Scientist: Which part of the target does the binder have to cover?

Colleague: Mostly the exposed edge and face of a few β-strands, where greasy side chains sit among polar and charged ones, plus a short helix near the start of the chain and some neighboring loops. The target is a T9SS type A sorting domain-containing protein from Flavobacterium sp.; domains of this family mark proteins for secretion.

Scientist: Here are the sequences, so that we can use residue numbers.

Target: LSTNSFMTEALTVSPNPAQTHFTLSGGQAMHYTLYTLTGGWVSEGELTADSRTVSVVGLAPGVYLLALETEGLQQTVKVVVAP

Starting binder, 94 residues: QKFEFFKIKLKKGPMSAFFDPDLNVLLIFNGKGPGARILPLDENEAKKIKTPKDAEKLLTLILEKLGYKIKILKPSKFNPIQQQYIVSFEVEKQ

This is the structural model for those sequences.
């Protein structure tokens, strides 16, 4: 298990791979942006304690990068979209 | 592939860059305000990155080509959970 400070506030998504959606762990409000691996913007939005699900409907299968930002925390998460 | 996605001045203050060597991408949180920027990396350059210091050198080179001189704010690190290198930096005063 990792013990660095980044890990104590690490965010994960489930399901991953995702078919229609994924849900972000935790409860802190944050901004997300979803990108293709070539840097193409896919979607963005705000996540709250009560609304933490991101749709991947219509996205080609493959790996995407989820960029997450809030006060004092910036993180990226790899999201796999399944057929 | 080219390192050209930054057309906008980097903002003042601390920023974080995340390098993912398995995906060949560099992602930069641009300090203040929403969003981040992703820079696809040349596969051959990405394969050379083996330590946090390598990631620092690559970031410095990329940003120098864009006209920025940067200052590293704290020791760069590797996140073993995400398999990413993390570099904390800011743009030096001109």
């Amino acid at each position: 298990l990792s013990t660095n400070s980044f890990m104590t506030e690490a965010l994960t998504v489930s399901p991953n791979p995702a078919q229609t959606h994924f849900t972000l762990s935790g409860g802190q409000a944050m901004h997300y942006t979803l990108y293709t691996l070539t840097g193409g913007w896919v979607s963005e939005g705000e996540l709250t304690a009560d609304s933490r699900t991101v749709s991947v409907v219509g996205l080609a299968p493959g790996v995407y990068l989820l960029a997450l930002e809030t006060e004092g925390l910036q993180q990226t998460v790899k999201v796999v979209v399944a057929p | 592939q080219k390192f050209e996605f930054f057309k906008i001045k980097l903002k003042k203050g601390p920023m974080s860059a995340f390098f993912d060597p398995d995906l060949n991408v560099l992602l930069i949180f641009n300090g203040k305000g929403p969003g981040a920027r992703i820079l696809p990396l040349d596969e051959n350059e990405a394969k050379k990155i083996k330590t946090p210091k390598d990631a620092e050198k690559l970031l410095t080179l990329i940003l120098e080509k864009l006209g920025y001189k940067i200052k590293i704010l704290k020791p760069s690190k590797f996140n073993p959970i995400q398999q990413q290198y993390i570099v904390s930096f800011e743009v030096e005063k001109q």

Colleague: On the target, the greasy strip includes Tyr35, Leu65 and Ala67, with Gln74, Gln75, Thr76 and Lys78 alongside; Phe6 and Met7 are on the helix. Keep in mind that every structure and every outcome we discuss is a structural model's likely but unverified prediction, not a measurement. For the starting binder, the model finds no placement it trusts.

Scientist: The first round combines L23Y in a loop, A36S on the third strand and F78H on the fifth. How does it do?

Colleague: It scores about level with the start, so the start remains the current lead. Neither version has a dependable placement, so no contacts can explain the tie.

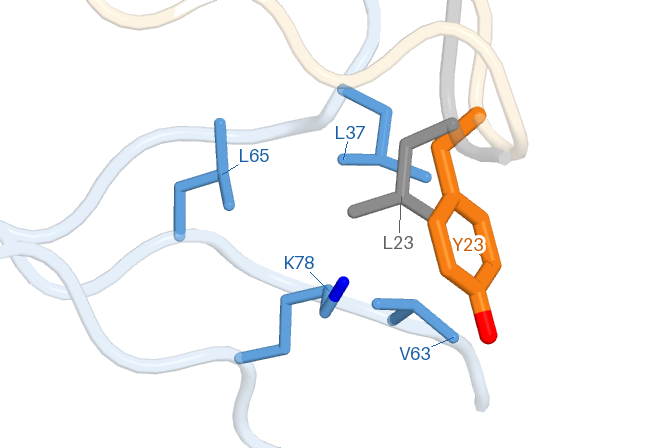
Close-up of L23Y, with the old side chain in gray, the new one in orange and the target's Leu37, Val63, Leu65 and Lys78 in blue. In every panel, a dashed line is a polar contact in that particular model; the discussion ignores those that don't recur across predictions.

Scientist: Next come F18I on the first strand, V25A on the second and A36K on the third, again from the start.

Colleague: This trio is disfavored by the calculation, and the start stays in the lead. Placement is still uncertain, so the contacts don't say which substitution hurts.

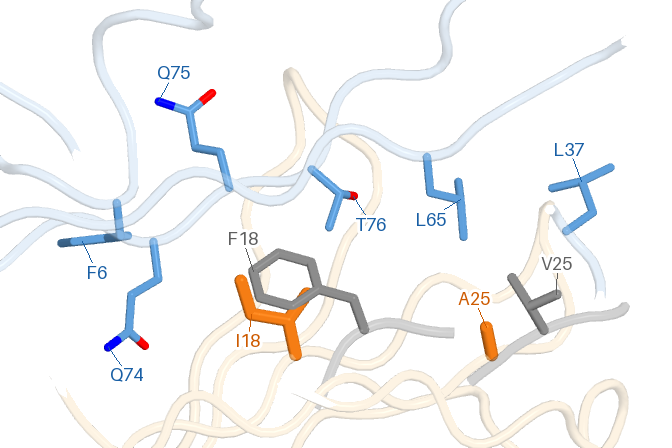
Close-up of F18I and V25A, with the target's Phe6, Leu37, Leu65, Gln74, Gln75 and Thr76.

Scientist: And L23K, L27K and Q84H together? That puts lysines in a loop and on the second strand, and a histidine on the sixth.

Colleague: Predicted affinity is lower, and nothing is carried forward. Two greasy side chains become charged, which may suit a partly greasy surface poorly, but there is no trusted pose to confirm it.

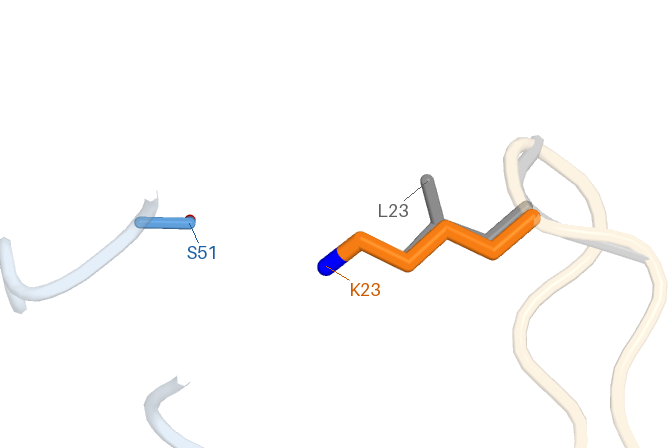
Close-up of L23K, with the old binder laid onto the new pose and the target's Ser51 drawn.

Scientist: What about G35K, in a loop, with F78M on the fifth strand?

Colleague: The score hardly moves, so the start is kept. The model now offers a placement, but neither Lys35 nor Met78 holds a steady contact with the target, which fits the lack of change.

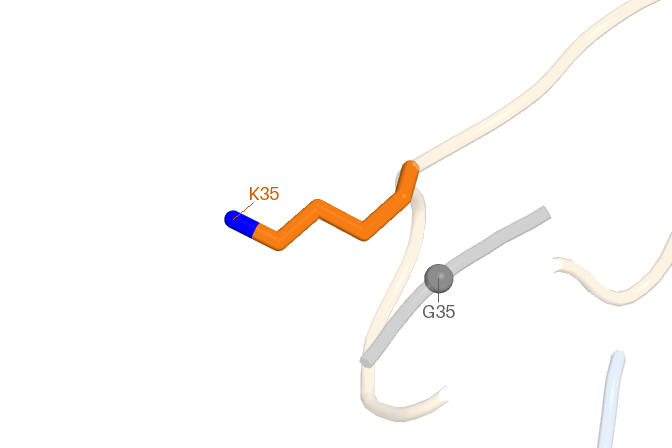
Close-up of G35K, with the old binder laid onto the new pose and no target residue near enough to be drawn.

Scientist: Now L27F on the second strand, with S88Y on the sixth.

Colleague: This pair scores above the start and becomes the current lead. Phe27 lies against the target's Tyr35, Leu65, Ala67 and Thr76, while Tyr88 has no steady contact. A broad aromatic ring plausibly suits that greasy strip, though the two substitutions are not tested apart.

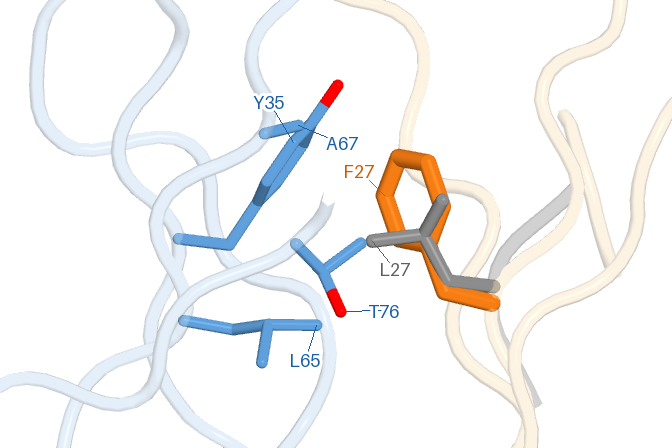
Close-up of L27F, with the target's Tyr35, Leu65, Ala67 and Thr76.

Scientist: From that lead, S16T on the first strand, F29V in a loop and P80N in another loop?

Colleague: Far inferior by the score, so all three are dropped. In the lead, Phe29 covers the target's Ala67, Leu68, Glu69, Gln74, Gln75 and Thr76, and Ser16 hydrogen-bonds to Gln74; Pro80 has no steady contact. With the substitutions, the trusted pose disappears. Valine is much smaller than phenylalanine, so lost coverage at 29 is a likely contributor.

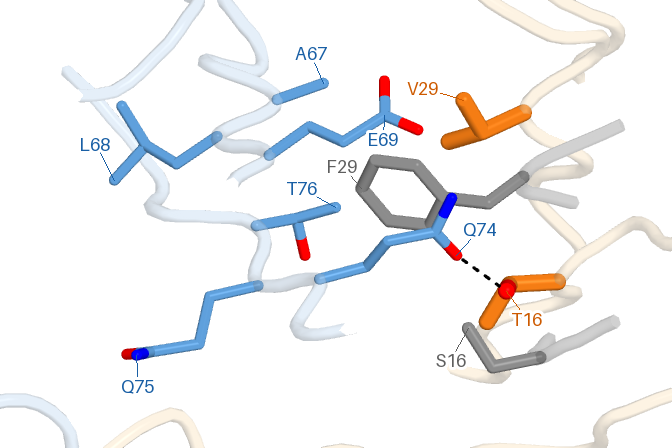
Close-up of F29V and S16T, with the target's Ala67, Leu68, Glu69, Gln74, Gln75 and Thr76.

Scientist: D20A on the first strand, together with I81V in a loop?

Colleague: Predicted affinity is much lower, and the lead is unchanged. Asp20 forms a salt bridge with the target's Lys78, and Ile81 rests on Ala10. Alanine has no charge to offer that lysine, which may matter more than trimming Ile81, but the round can't separate them.

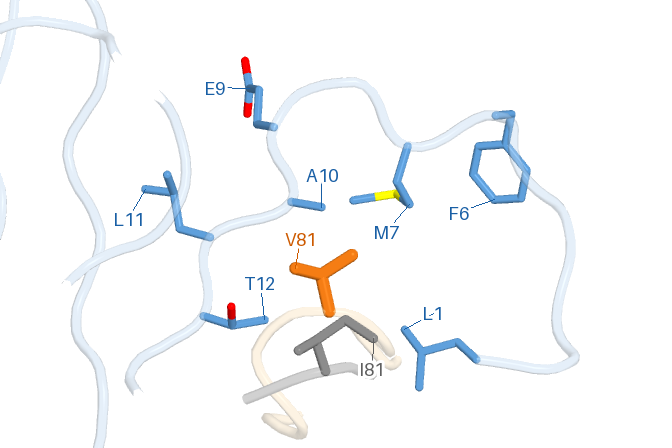
Close-up of I81V, with the target's Leu1, Phe6, Met7, Glu9, Ala10, Leu11 and Thr12.

Scientist: S16T returns, this time with F18V, also on the first strand, and R37L on the third.

Colleague: This set is favored by the calculation, and all three join the current lead. Thr16 now packs against the target's Gln74 instead of hydrogen-bonding to it. Val18 keeps Thr76 but gives up Gln74 and Gln75, and position 37 has no steady contact before or after. Elsewhere, Ile38 gains Thr38, and Lys77 gains Asn4 and Phe6, while Leu23, Phe27 and Phe29 each lose a contact. That mixed tally doesn't explain the gain.

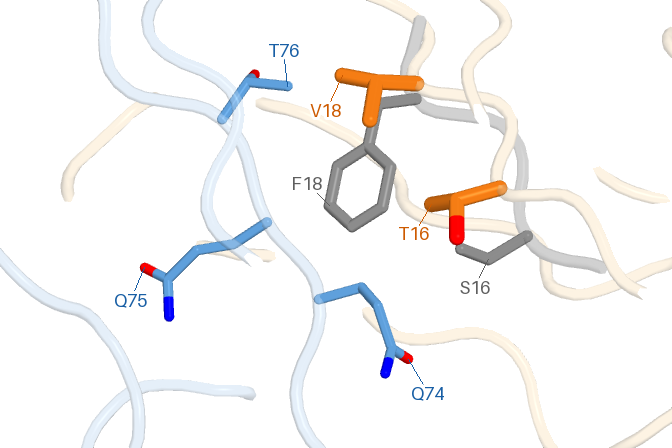
Close-up of F18V and S16T, with the target's Gln74, Gln75 and Thr76.

Scientist: On to K74L in a loop, with F78V and N79W on the fifth strand.

Colleague: It scores far below the lead, which stands. Phe78 pairs backbone to backbone with the target's Asn4 and Phe6, Asn79 packs on Phe6, and Lys74 only grazes Gly72 and Gln74. The new version loses its trusted pose. Tryptophan is far bulkier than asparagine and may not fit beside Phe6.

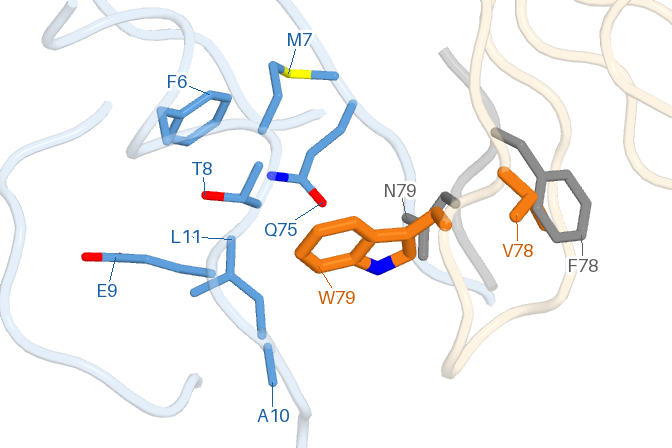
Close-up of N79W and F78V, with the target's Phe6, Met7, Thr8, Glu9, Ala10, Leu11 and Gln75.

Scientist: How about D22E in a loop, F78W on the fifth strand and I86A on the sixth?

Colleague: Strongly disfavored by the calculation; none is kept. Glu22 does gain a salt bridge with the target's Lys78, where Asp22 has only a slight contact. But Trp78 lacks the backbone pairing with Asn4 and Phe6, and Ala86 loses Ile86's packing on Phe6 and Gln75. Alanine is probably too small to reach them, and the added salt bridge doesn't make up for the losses.

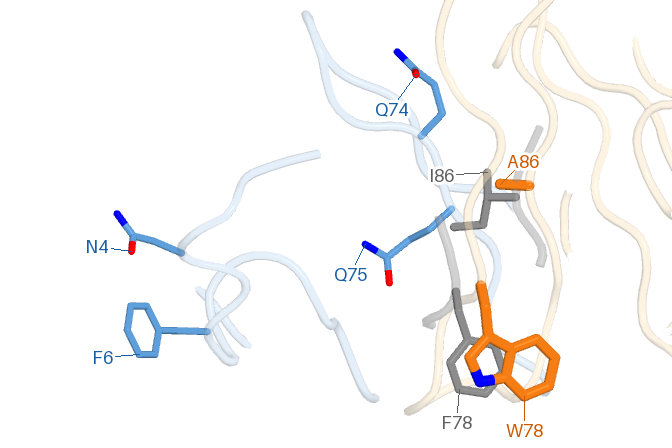
Close-up of F78W and I86A, with the target's Asn4, Phe6, Gln74 and Gln75.

Scientist: F27W on the second strand, paired with G35K in the loop?

Colleague: Much inferior by the score, so Phe27 and Gly35 stay. Phe27 packs on the target's Tyr35, Leu65 and Thr76, and Gly35 lightly meets Tyr35, Gly39 and Trp41. The substituted binder has no trusted pose. Both new side chains are larger, so crowding is possible.

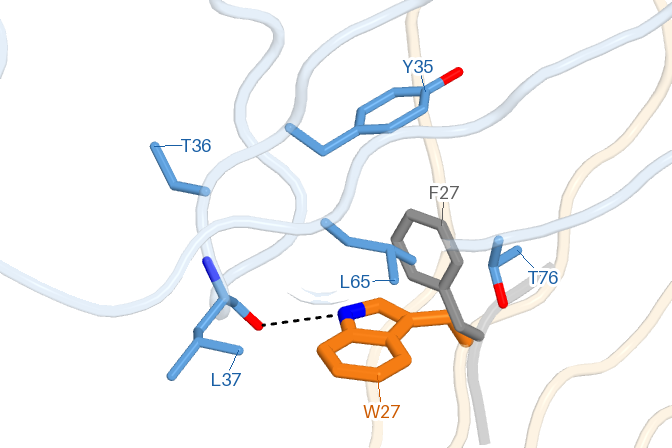
Close-up of F27W, with the target's Tyr35, Thr36, Leu37, Leu65 and Thr76.

Scientist: Then A36L and I38A on the third strand, plus Y88F on the sixth.

Colleague: Predicted affinity drops sharply, and the lead holds. Ala36 packs on the target's Tyr35 and pairs with Gly39 through its backbone; Leu36 does neither. Ala38 keeps Thr38 but loses Leu37 and Gly39, as expected of a smaller side chain. Phe88 still brushes Gln74 but no longer Phe6.

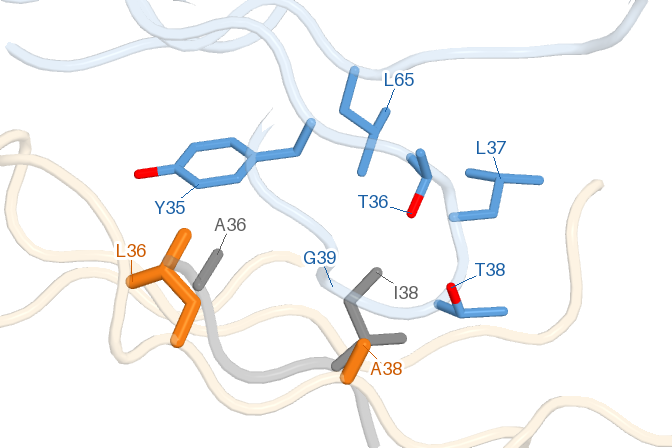
Close-up of I38A and A36L, with the target's Tyr35, Thr36, Leu37, Thr38, Gly39 and Leu65.

Scientist: N79L on the fifth strand, with P80K and I81N in the loop after it?

Colleague: Well below the lead, so the original three remain. Leu79 swaps the target's Phe6 for Thr8, Lys80 loses Phe6 and Met7, and Asn81 trades packing on Met7, Ala10 and Thr12 for slight contact with Leu11 and Thr12. Polar or charged side chains at 80 and 81 are probably a poor match for Met7.

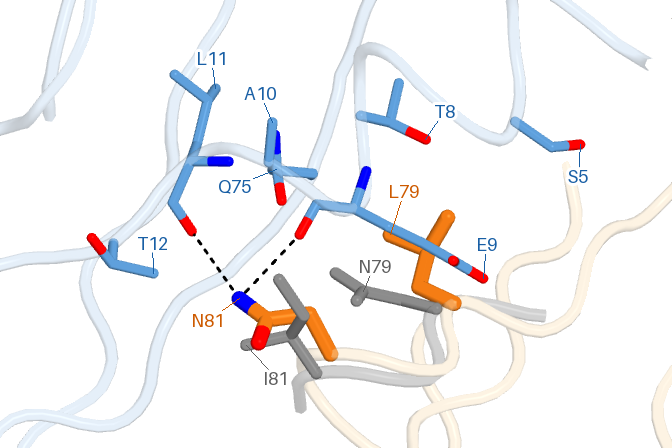
Close-up of I81N and N79L, with the target's Ser5, Thr8, Glu9, Ala10, Leu11, Thr12 and Gln75.

Scientist: K77M and N79E on the fifth strand, with Q82M in the loop?

Colleague: This is heavily disfavored, and the lead doesn't change. Lys77 packs on the target's Asn4 and Phe6, and Asn79 on Phe6. Gln82 packs on Val77 and hydrogen-bonds with Lys78 through both its backbone and its side chain. No trusted pose survives. Methionine can't replace glutamine's side-chain hydrogen bond, which may be part of the cost.

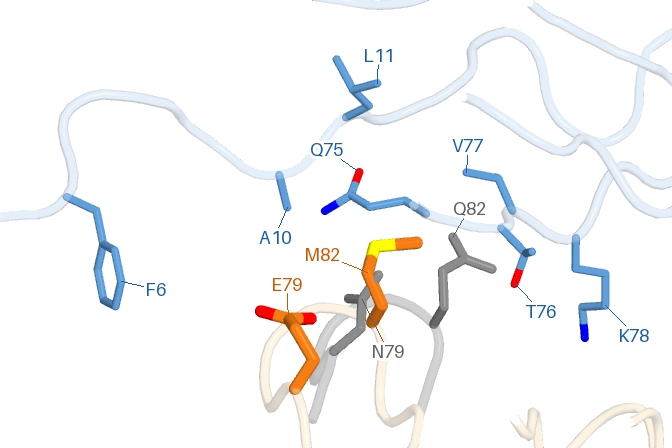
Close-up of Q82M and N79E, with the target's Phe6, Ala10, Leu11, Gln75, Thr76, Val77 and Lys78.

Scientist: Two on the sixth strand now: Q84T and Y88G.

Colleague: By the score, far inferior, and neither is adopted. Gln84 hydrogen-bonds to the target's Thr76; Thr84, with its shorter side chain, has no steady contact. Gly88 loses Tyr88's slight touches on Phe6 and Gln74. The backbone pairing of Phe78 with Asn4 and Phe6 goes too.

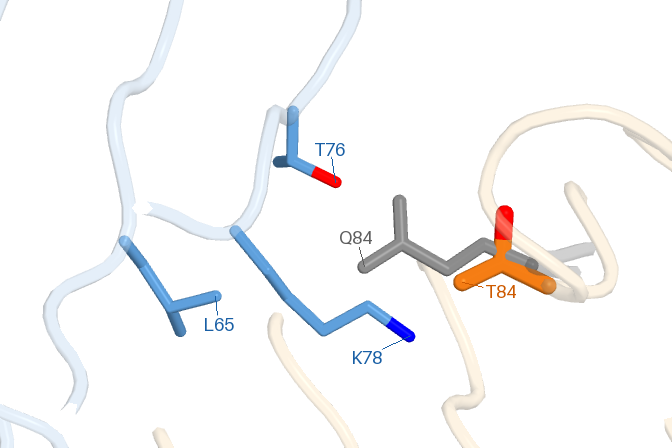
Close-up of Q84T, with the target's Leu65, Thr76 and Lys78.

Scientist: And two loop positions, L23W and S76H?

Colleague: The pair scores far below the lead, so both are left out. Leu23 packs on the target's Lys78 and Ser76 barely meets Asn4; the new version has no trusted pose. Both replacements are bulkier, but the contacts don't show which one does the damage.

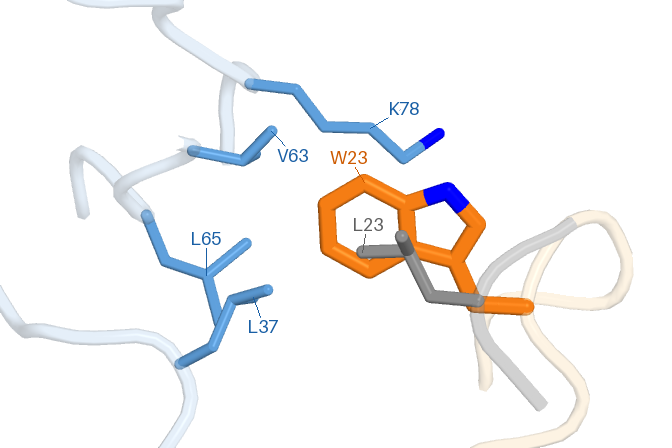
Close-up of L23W, with the target's Leu37, Val63, Leu65 and Lys78.

Scientist: F27P on the second strand, N79A on the fifth and Q84E on the sixth?

Colleague: Predicted affinity is far lower, and the lead stays put. At stake are Phe27's packing on the target's Tyr35, Leu65 and Thr76, Asn79's on Phe6, and Gln84's hydrogen bond to Thr76. The trusted pose is gone. Proline tends to disrupt strands, so it is a reasonable suspect, though not an isolated one.

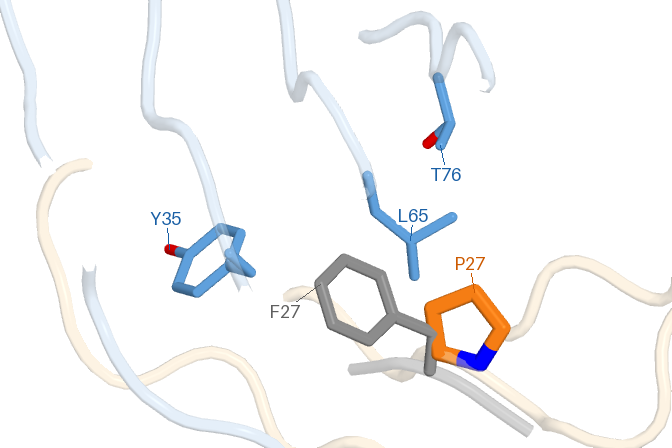
Close-up of F27P, with the target's Tyr35, Leu65 and Thr76.

Scientist: D20V on the first strand, with F29L in the loop?

Colleague: Far below the lead again, so Asp20 and Phe29 are retained. Asp20 packs on the target's Lys78 and forms a salt bridge with it; Phe29 covers Ala67, Glu69 and Thr76. No trusted pose remains. Valine can't supply the negative charge, a likely part of the loss.

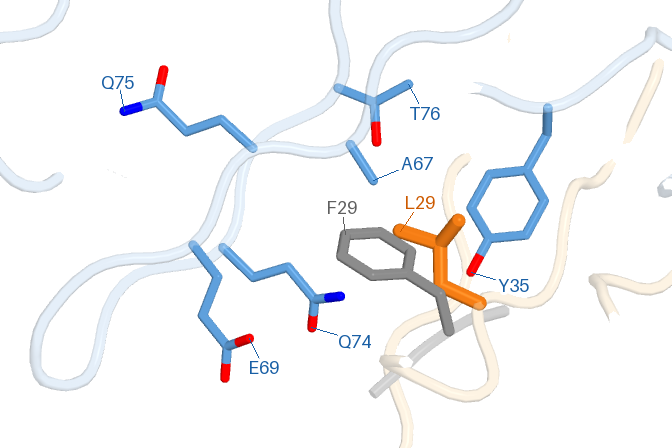
Close-up of F29L, with the target's Tyr35, Ala67, Glu69, Gln74, Gln75 and Thr76.

Scientist: Three loop substitutions: E4K, G33N and L39H.

Colleague: They score above the lead and are all carried forward. Asn33 hydrogen-bonds to the target's Glu44, where Gly33 only grazes Tyr35; glycine has no side chain to offer. Positions 4 and 39 have no steady contact either way. The whole pose also shifts: Thr16 regains its hydrogen bond to Gln74, Phe27 regains Ala67 and Phe29 regains Gln75, while Ala36 and Ile38 lose packing. So Asn33 is a plausible contributor, not a proven cause.

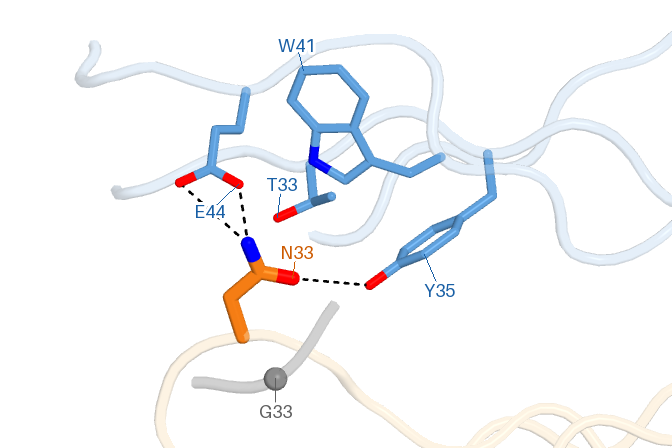
Close-up of G33N, with the target's Thr33, Tyr35, Trp41 and Glu44.

Scientist: So which design is best overall?

Colleague: That one. It carries E4K, S16T, F18V, L27F, G33N, R37L, L39H and S88Y, scores far above the start, and has a confident predicted interface.

Final binder: QKFKFFKIKLKKGPMTAVFDPDLNVLFIFNGKNPGALIHPLDENEAKKIKTPKDAEKLLTLILEKLGYKIKILKPSKFNPIQQQYIVYFEVEKQ

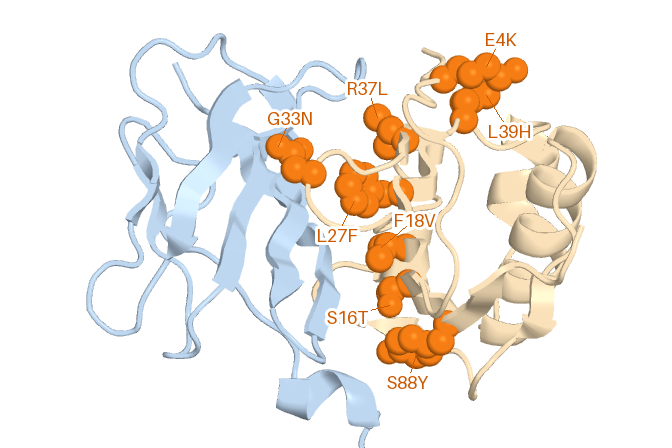
The whole final complex, with the target in pale blue, the binder in pale orange and the side chains that differ from the start as orange spheres.

Scientist: What does this target want from a binder, then?

Colleague: The predictions favor phenylalanine at 27 and 29, against the strip around the target's Tyr35, Leu65, Ala67 and Thr76. Lysine, tryptophan and proline at 27, and valine and leucine at 29, all appear in losing rounds. Position 20 wants a negative charge for the target's Lys78, since both uncharged replacements go with large losses. Gln84 and Gln82 suit the polar strand edge, and Asn33 offers a hydrogen bond to Glu44. Threonine at 16 and valine at 18 are in the final design, but their separate worth is unknown.

Around the target's Phe6 and Met7, the predictions favor keeping Asn79, Pro80, Ile81 and Ile86. Position 79 is the most tested: tryptophan, leucine, glutamate and alanine all sit in far worse rounds. Leucine at 23 and small residues at 35 and 36 also look safest, although some changes there were neutral in the unplaced start.

What to avoid is shrinking the greasy contacts, removing the charge at 20, or adding bulk where the fit is close. Every round mixes substitutions, so these are leads for single-change tests, and whether any of these designs really binds is unknown.